The target is a PadR N-terminal domain-containing transcription regulator from Bacteroidota.

Target sequence: MSEYSLGSLEETILVIVLMKEESYGVEIAKVYENHVKQSISLPAIHIVLKRLEKKGLVKSSFGEPTPERGGKRKKYYQGTPAGYRIAQELQQRRSEMWSLVPKTSLQYGLI

Starting nanobody, numbered sequentially: EVQLVESGGGVVQPGGSLRLSCVASRIFSEDSAMAWYRQTPGNQRDWLATILYDGDTYYADSVKGRFTVSRDNAKNTVYLQMNSLRPEDTALYYCRDEIDDYWGQGTLVTVSS

Modelled complex:
């Protein structure tokens, strides 16, 4: 289905958002780098988050104003029930396909 | 599939300048985020700069004030102007479409006295 069509980056960012009750863009970028072993820019994170929000898979809210931001509110993101369900379904499909791959094989050097 | 081809790398003395180019095989999307990264041996590729379709630019602290990213959407090209180069800027430089996760082949920049 087109509404459940996620690019690799979108799926990765969705899973990261689902890891915590709420996340900020900087935190998401750090988690991405730690697990993917590749840095990513904050603007790219925000573009992907906007795509996910348009799909109803995450939602954004504004936190409390802080002096560090000149009194401006910091935007944070949370997964939605639909986001959780879609991420879970995608992971289940991937697991089911992988389960059909031989666990032992002379062709792949697995005994 | 999008192909990205970097060019403009070379050898330059400390304090010198270079301009890198990245040509894309397709027209950039309006939500594109085109970026420059660099890599030294044994390390991951590090983000340097990103430019959005509308021209907004973002820089890592390590290059802010010395490097400038720009784009020419009519030519499907992104540029990196590197000034005040230092030996630690020696690296393989990559162009990336950060959203669709396409990488170029890289262009080598060597800064040596």
């Amino acid at each position: 289905m087109s509404e459940y069509s996620l690019g690799s980056l979108e799926e990765t960012i969705l899973v990261i958002v689902l890891m915590k009750e709420e996340s900020y863009g900087v935190e998401i970028a750090k988690v991405y780098e730690n697990h993917v072993k590749q840095s990513i820019s904050l603007p790219a994170i925000h573009i992907v988050l906007k795509r996910l929000e348009k799909k109803g898979l995450v939602k954004s809210s504004f936190g409390e104003p802080t002096p560090e931001r000149g009194g401006k509110r910091k935007k944070y993101y949370q997964g939605t029930p639909a986001g959780y369900r879609i991420a879970q379904e995608l992971q289940q499909r991937r697991s089911e396909m992988w389960s059909l791959v031989p666990k032992t094989s002379l062709q792949y050097g697995l005994i | 599939e999008v192909q990205l081809v970097e060019s403009g790398g070379g050898v330059v003395q400390p304090g010198g300048s270079l301009r890198l180019s990245c040509v894309a095989s397709r027209i950039f999307s309006e939500d594109s985020a085109m970026a420059w990264y660099r890599q030294t041996p044994g390390n991951q590729r590090d983000w340097l700069a990103t430019i959005l379709y509308d021209g907004d630019t973002y820089y890592a602290d390590s290059v802010k004030g010395r490097f400038t990213v720009s784009r020419d959407n009519a030519k499907n090209t992104v540029y990196l102007q590197m000034n005040s180069l230092r030996p630690e800027d020696t690296a393989l430089y990559y162009c990336r479409d950060e959203i669709d996760d396409y990488w170029g082949q890289g262009t080598l920049v060597t800064v040596s006295s």

Every structure and effect on binding described here is computed, not measured.

## Mutant 1

The starting design is the first reference. Its Tyr58 rests on target Pro43, Arg96 hydrogen-bonds to the target's Ser39 backbone, and Asp100 grazes target Arg51. Can p.Tyr58Lys, p.Arg96Ser and p.Asp100Ser be regarded as beneficial for predicted engagement?

Result: No, they are predicted to be highly detrimental. No reliable pose emerges, and the three effects cannot be separated.

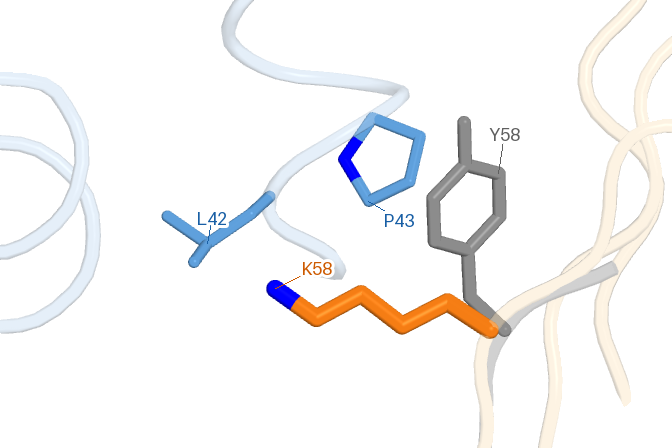
p.Tyr58Lys on the reference pose near Leu42 and Pro43, with the old side chain gray, the new orange and target residues blue. In every panel, a dashed line is a polar contact in that particular model; the discussion ignores those that don't recur across predictions.

## Mutant 2

Glu98, in CDR3, contacts target Ala44 and hydrogen-bonds to target Ser41 through both that residue's backbone and side chain. What affinity change is expected from p.Glu98Ile with p.Asp100Ser, beside target Arg51?

Result: A large predicted decrease, with no dependable pose. Isoleucine cannot reproduce glutamate's hydrogen bonds, a plausible contributor.

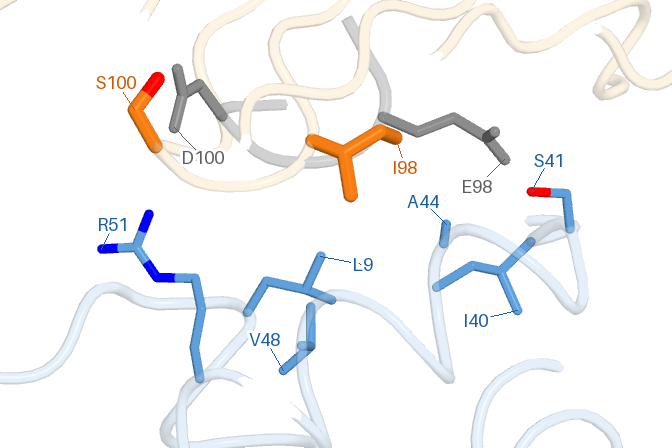
p.Glu98Ile and p.Asp100Ser near target Ser41, Ala44 and Arg51.

## Mutant 3

Phe28 has no steady partner, Tyr58 meets target Pro43, and Ile99 meets target Ala44 and Ile47. Do p.Phe28Ile, p.Tyr58His and p.Ile99Val leave predicted binding unchanged?

Result: No, predicted binding goes up, making this the reference. Ile28 stays free, His58 keeps the proline contact, and Val99 adds target Val48 and Arg51. Smaller side chains may fit more snugly, though none earns individual credit.

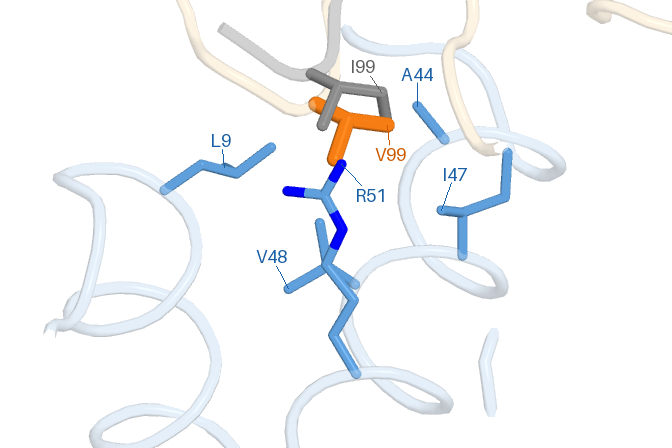
p.Ile99Val near target Ala44, Ile47, Val48 and Arg51.

## Mutant 4

In CDR1, Asp31 contacts target Ile47 and forms a salt bridge with target Arg51, while Ser32 skims that isoleucine. Judge p.Asp31Ile with p.Ser32Asp: does modelled binding drop?

Result: No, modelled binding climbs, and both substitutions carry forward. Asp32 takes over both contacts, leaving Ile31 free, and framework Gln44 regains a hydrogen bond to target Glu33. The negative charge may be better placed at 32.

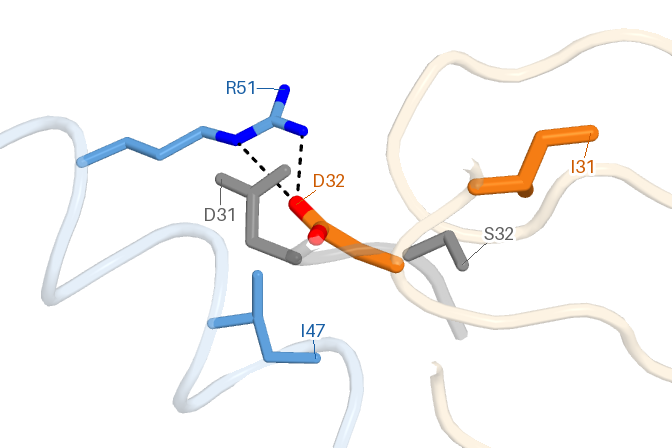
p.Asp31Ile and p.Ser32Asp near target Ile47 and Arg51.

## Mutant 5

Thr50 brushes target Ser41, Glu98 hydrogen-bonds to it, and Asp101 grazes target Ser8 and Leu9. Is predicted binding enhanced by p.Thr50Pro, p.Glu98Gly and p.Asp101Val?

Result: No, it is predicted to be greatly diminished, with no credible pose. Glutamate's hydrogen bonds are again removed, and proline may distort the binder's strand.

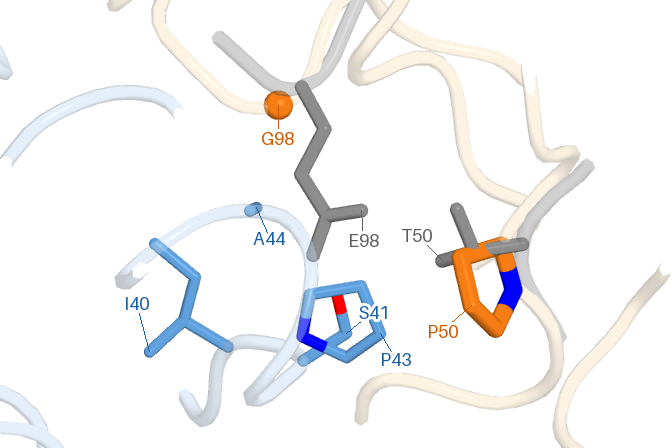
p.Glu98Gly and p.Thr50Pro on the reference pose near target Ser41 and Ala44.

## Mutant 6

Ala33 just reaches target Ile47, and Arg96 now hydrogen-bonds to target Tyr32. Can p.Ala33Leu with p.Arg96Met be considered beneficial for modelled engagement?

Result: No, the pair is strongly detrimental in the model. Leu33 lies against target Pro43, Ala44 and Ile47, while Met96 has no lasting partner. Leucine's bulk may crowd the interface despite its added contacts.

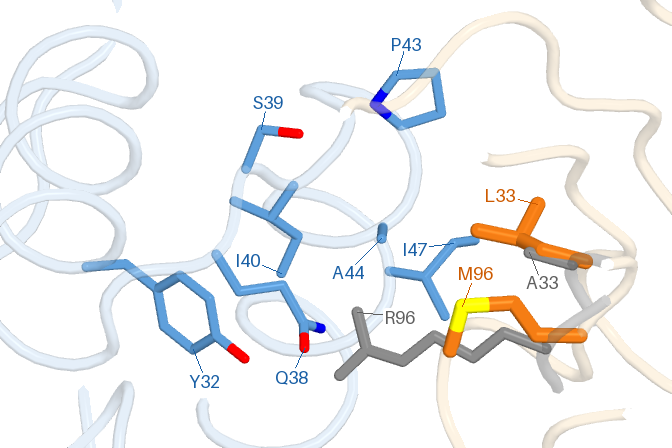
p.Ala33Leu and p.Arg96Met near target Tyr32, Pro43, Ala44 and Ile47.

## Mutant 7

Arg96 hydrogen-bonds to target Tyr32, and Asp101 lightly touches target Ser8 and Leu9. What affinity change is expected from p.Arg96Ala with p.Asp101Tyr?

Result: A predicted increase, giving a new reference. Ala96 makes no steady contact, and Tyr101 skims target Ser8, Tyr32 and Gln38. Framework Tyr37 and Arg45 settle against target Gln38, perhaps because alanine frees space. Arginine's hydrogen bond appears dispensable.

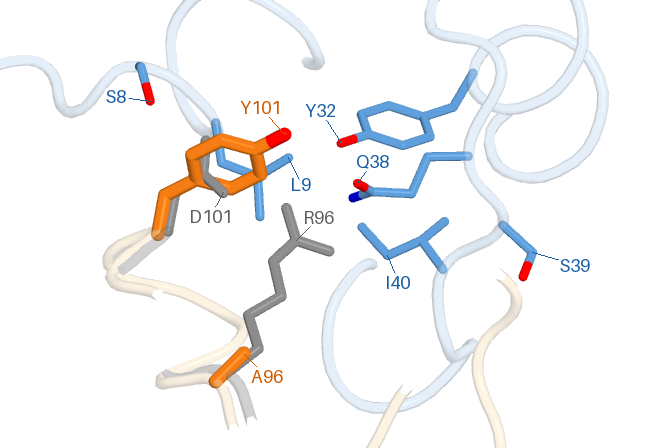
p.Arg96Ala and p.Asp101Tyr near target Ser8, Tyr32 and Gln38.

## Mutant 8

Thr50 borders target Ser41, and Tyr101 borders target Ser8, Tyr32 and Gln38. Do p.Thr50Leu and p.Tyr101Phe leave computed binding unchanged?

Result: No, computed binding goes far down, and the pose becomes uncertain. Each substitution removes a hydroxyl beside polar target groups, which may matter despite the light contacts.

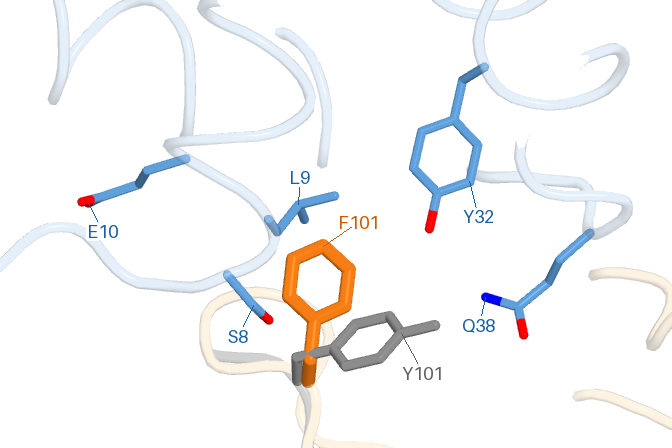
p.Tyr101Phe on the reference pose near target Ser8, Tyr32 and Gln38.

## Mutant 9

His58, in CDR2, rests on target Pro43, while Tyr101 grazes target Ser8, Tyr32 and Gln38. Judge p.His58Phe with p.Tyr101Asp: does predicted binding drop?

Result: Yes, predicted binding drops sharply. Phe58 retains the proline contact, but Asp101 has no steady partner. Framework contacts with target Glu33 and Gln38 are lost, possibly explaining the decline.

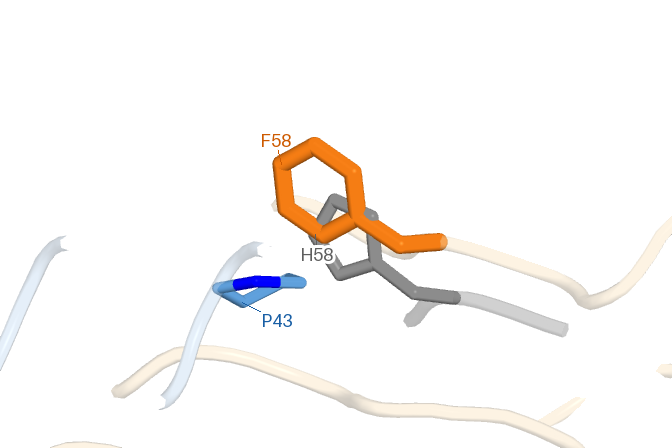
p.His58Phe beside target Pro43.

## Mutant 10

Asp32 contacts target Ile47 and pairs with target Arg51, and Tyr101 sits near target Tyr32. Is modelled binding enhanced by p.Asp32Ala with p.Tyr101Phe?

Result: No, modelled binding is much diminished. Ala32 keeps the isoleucine contact, and Phe101 meets target Leu9. The lost salt bridge is one likely cost, and the missing hydroxyl may be another.

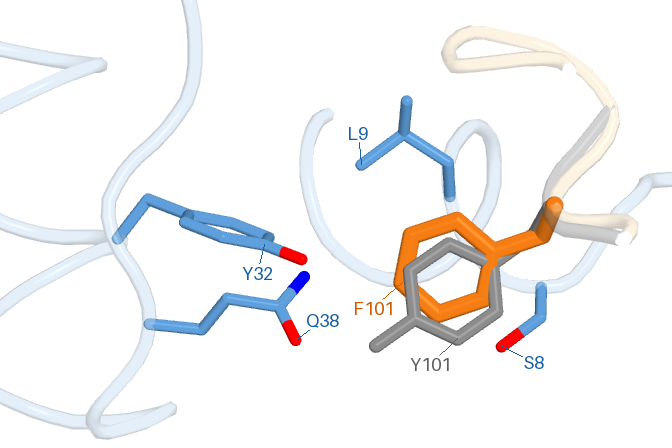
p.Tyr101Phe near target Ser8, Leu9, Tyr32 and Gln38.

## Mutant 11

Leu52 lies on target Pro43, Asp100 now forms a salt bridge with target Arg51, and Tyr101 skims target Gln38. Can p.Leu52Val, p.Asp100Met and p.Tyr101Phe be regarded as beneficial for predicted engagement?

Result: No, they are predicted to be very detrimental. Val52 and Met100 only graze the target. Phe101 nestles against target Leu9, Tyr32 and Ile40, apparently too little to offset losing the salt bridge and framework packing on target Gln38.

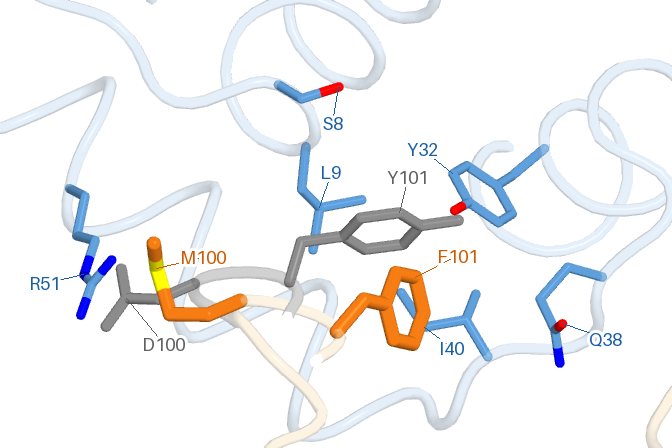
p.Asp100Met and p.Tyr101Phe near target Leu9, Tyr32, Ile40 and Arg51.

## Mutant 12

Val99 sits against target Ala44 and Ile47, and Asp100 pairs with target Arg51. What affinity change is expected from p.Val99Thr with p.Asp100Phe?

Result: A steep predicted decrease, without a trustworthy pose. Putting a hydroxyl on a nonpolar patch and removing arginine's charged partner could both contribute.

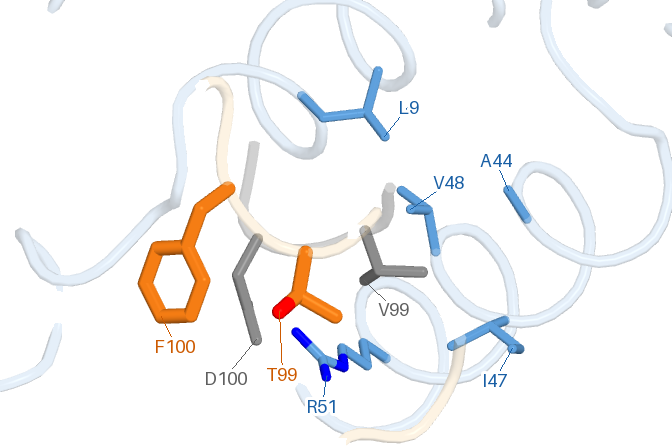
p.Val99Thr and p.Asp100Phe on the reference pose near target Ala44, Ile47 and Arg51.

## Mutant 13

Asp32 engages target Ile47 and Arg51, and Val99 covers target Ala44 and Ile47. Do p.Asp32Glu and p.Val99Pro leave predicted binding unchanged?

Result: No, predicted binding goes down substantially. Glu32 preserves both contacts, but Pro99 loses target Ala44, and framework Trp47 loses packing on target Ser39 and Ile40. Proline may reshape CDR3, though glutamate's extra length could also matter.

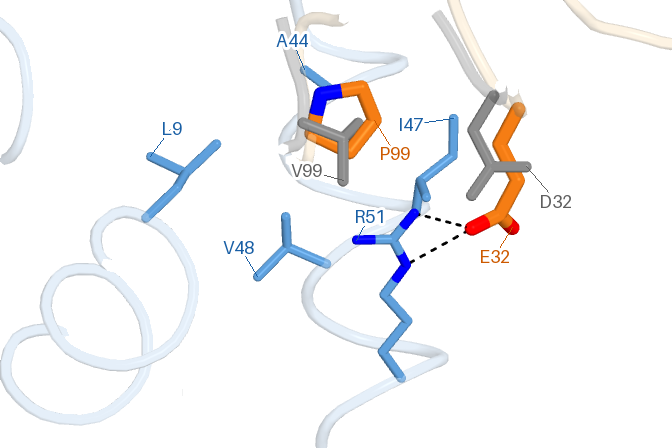
p.Asp32Glu and p.Val99Pro near target Ala44, Ile47 and Arg51.

## Mutant 14

Val99 contacts target Ala44 and Ile47, while Tyr101 brushes target Ser8, Tyr32 and Gln38. Judge p.Val99Ile with p.Tyr101Asp, both reversions: does computed binding drop?

Result: Yes, computed binding drops. Ile99 adds target Val48 and Arg51, whereas Asp101 only skims target Ser8, and Trp47 leaves target Ile40. Broader contact at 99 apparently cannot compensate.

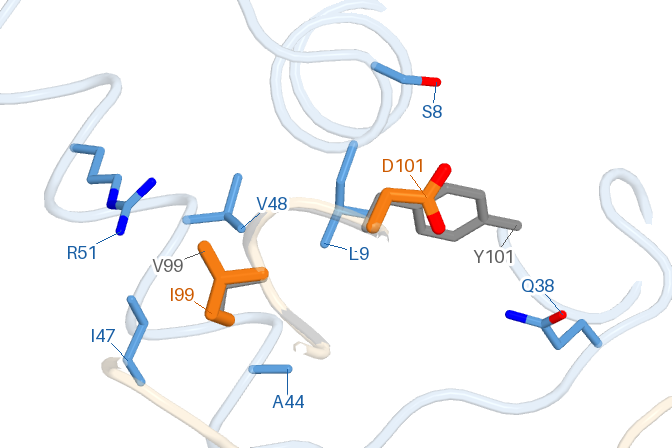
p.Val99Ile and p.Tyr101Asp near target Ser8, Ile47, Val48 and Arg51.

## Mutant 15

Thr50 grazes target Ser41, and Asp100 pairs with target Arg51. Is predicted binding enhanced by p.Thr50Val with p.Asp100Arg?

Result: No, it is predicted to be severely diminished, with no convincing pose. The introduced arginine probably repels the target's, and valine mimics threonine's shape without its hydroxyl.

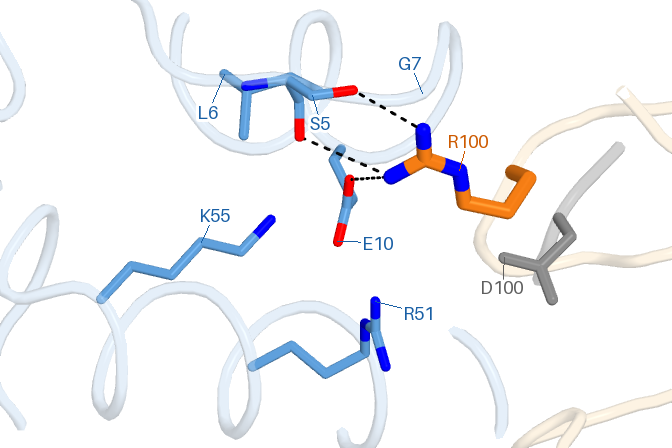
p.Asp100Arg near target Glu10, Arg51 and Lys55.

## Mutant 16

His58 meets target Pro43, Val99 meets target Ala44 and Ile47, and Asp100 pairs with target Arg51. Can p.His58Asp, p.Val99Ile and p.Asp100Ile be considered beneficial for modelled engagement?

Result: No, they are highly detrimental in the model, leaving no reliable pose. Losing both the ring against proline and the salt bridge is a plausible cause.

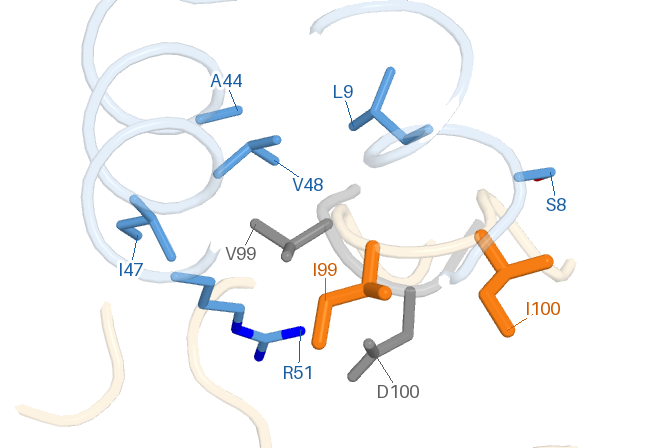
p.Val99Ile and p.Asp100Ile on the reference pose near target Ala44, Ile47 and Arg51.

## What the predictions favor

Mutant 7 is the best design, with a confidently modelled interface and predicted binding far above the start. It carries p.Phe28Ile, p.Asp31Ile, p.Ser32Asp, p.Tyr58His, p.Arg96Ala, p.Ile99Val and p.Asp101Tyr.

Final sequence: EVQLVESGGGVVQPGGSLRLSCVASRIISEIDAMAWYRQTPGNQRDWLATILYDGDTHYADSVKGRFTVSRDNAKNTVYLQMNSLRPEDTALYYCADEVDYYWGQGTLVTVSS

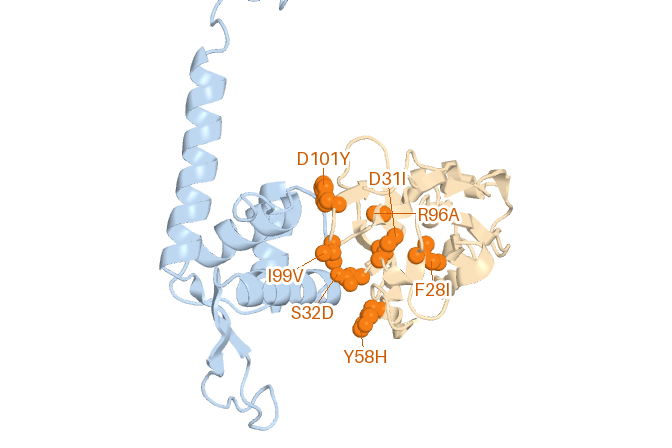
The final complex, with the target pale blue, the binder pale orange and substituted side chains as orange spheres.

Because substitutions always came in groups, individual preferences are inferences. The predictions favor aspartates at binder positions 32 and 100 facing target Arg51, Glu98 hydrogen-bonding to target Ser41, and compact, nonpolar Val99 on target Ala44 and Ile47. Binder Leu52 and His58 cover target Pro43. Framework Tyr37, Gln44, Arg45, Trp47 and Trp103 hold the target's loop from Lys37 to Ser41, with Ala96 and Tyr101 favored as a pair nearby.

The predictions disfavor replacing binder Glu98 or Asp100, removing the hydroxyl of Thr50 or Tyr101, adding bulk at 33, and placing proline or threonine at 99. Extra nonpolar contact never rescues a mutant that gives up a salt bridge to target Arg51.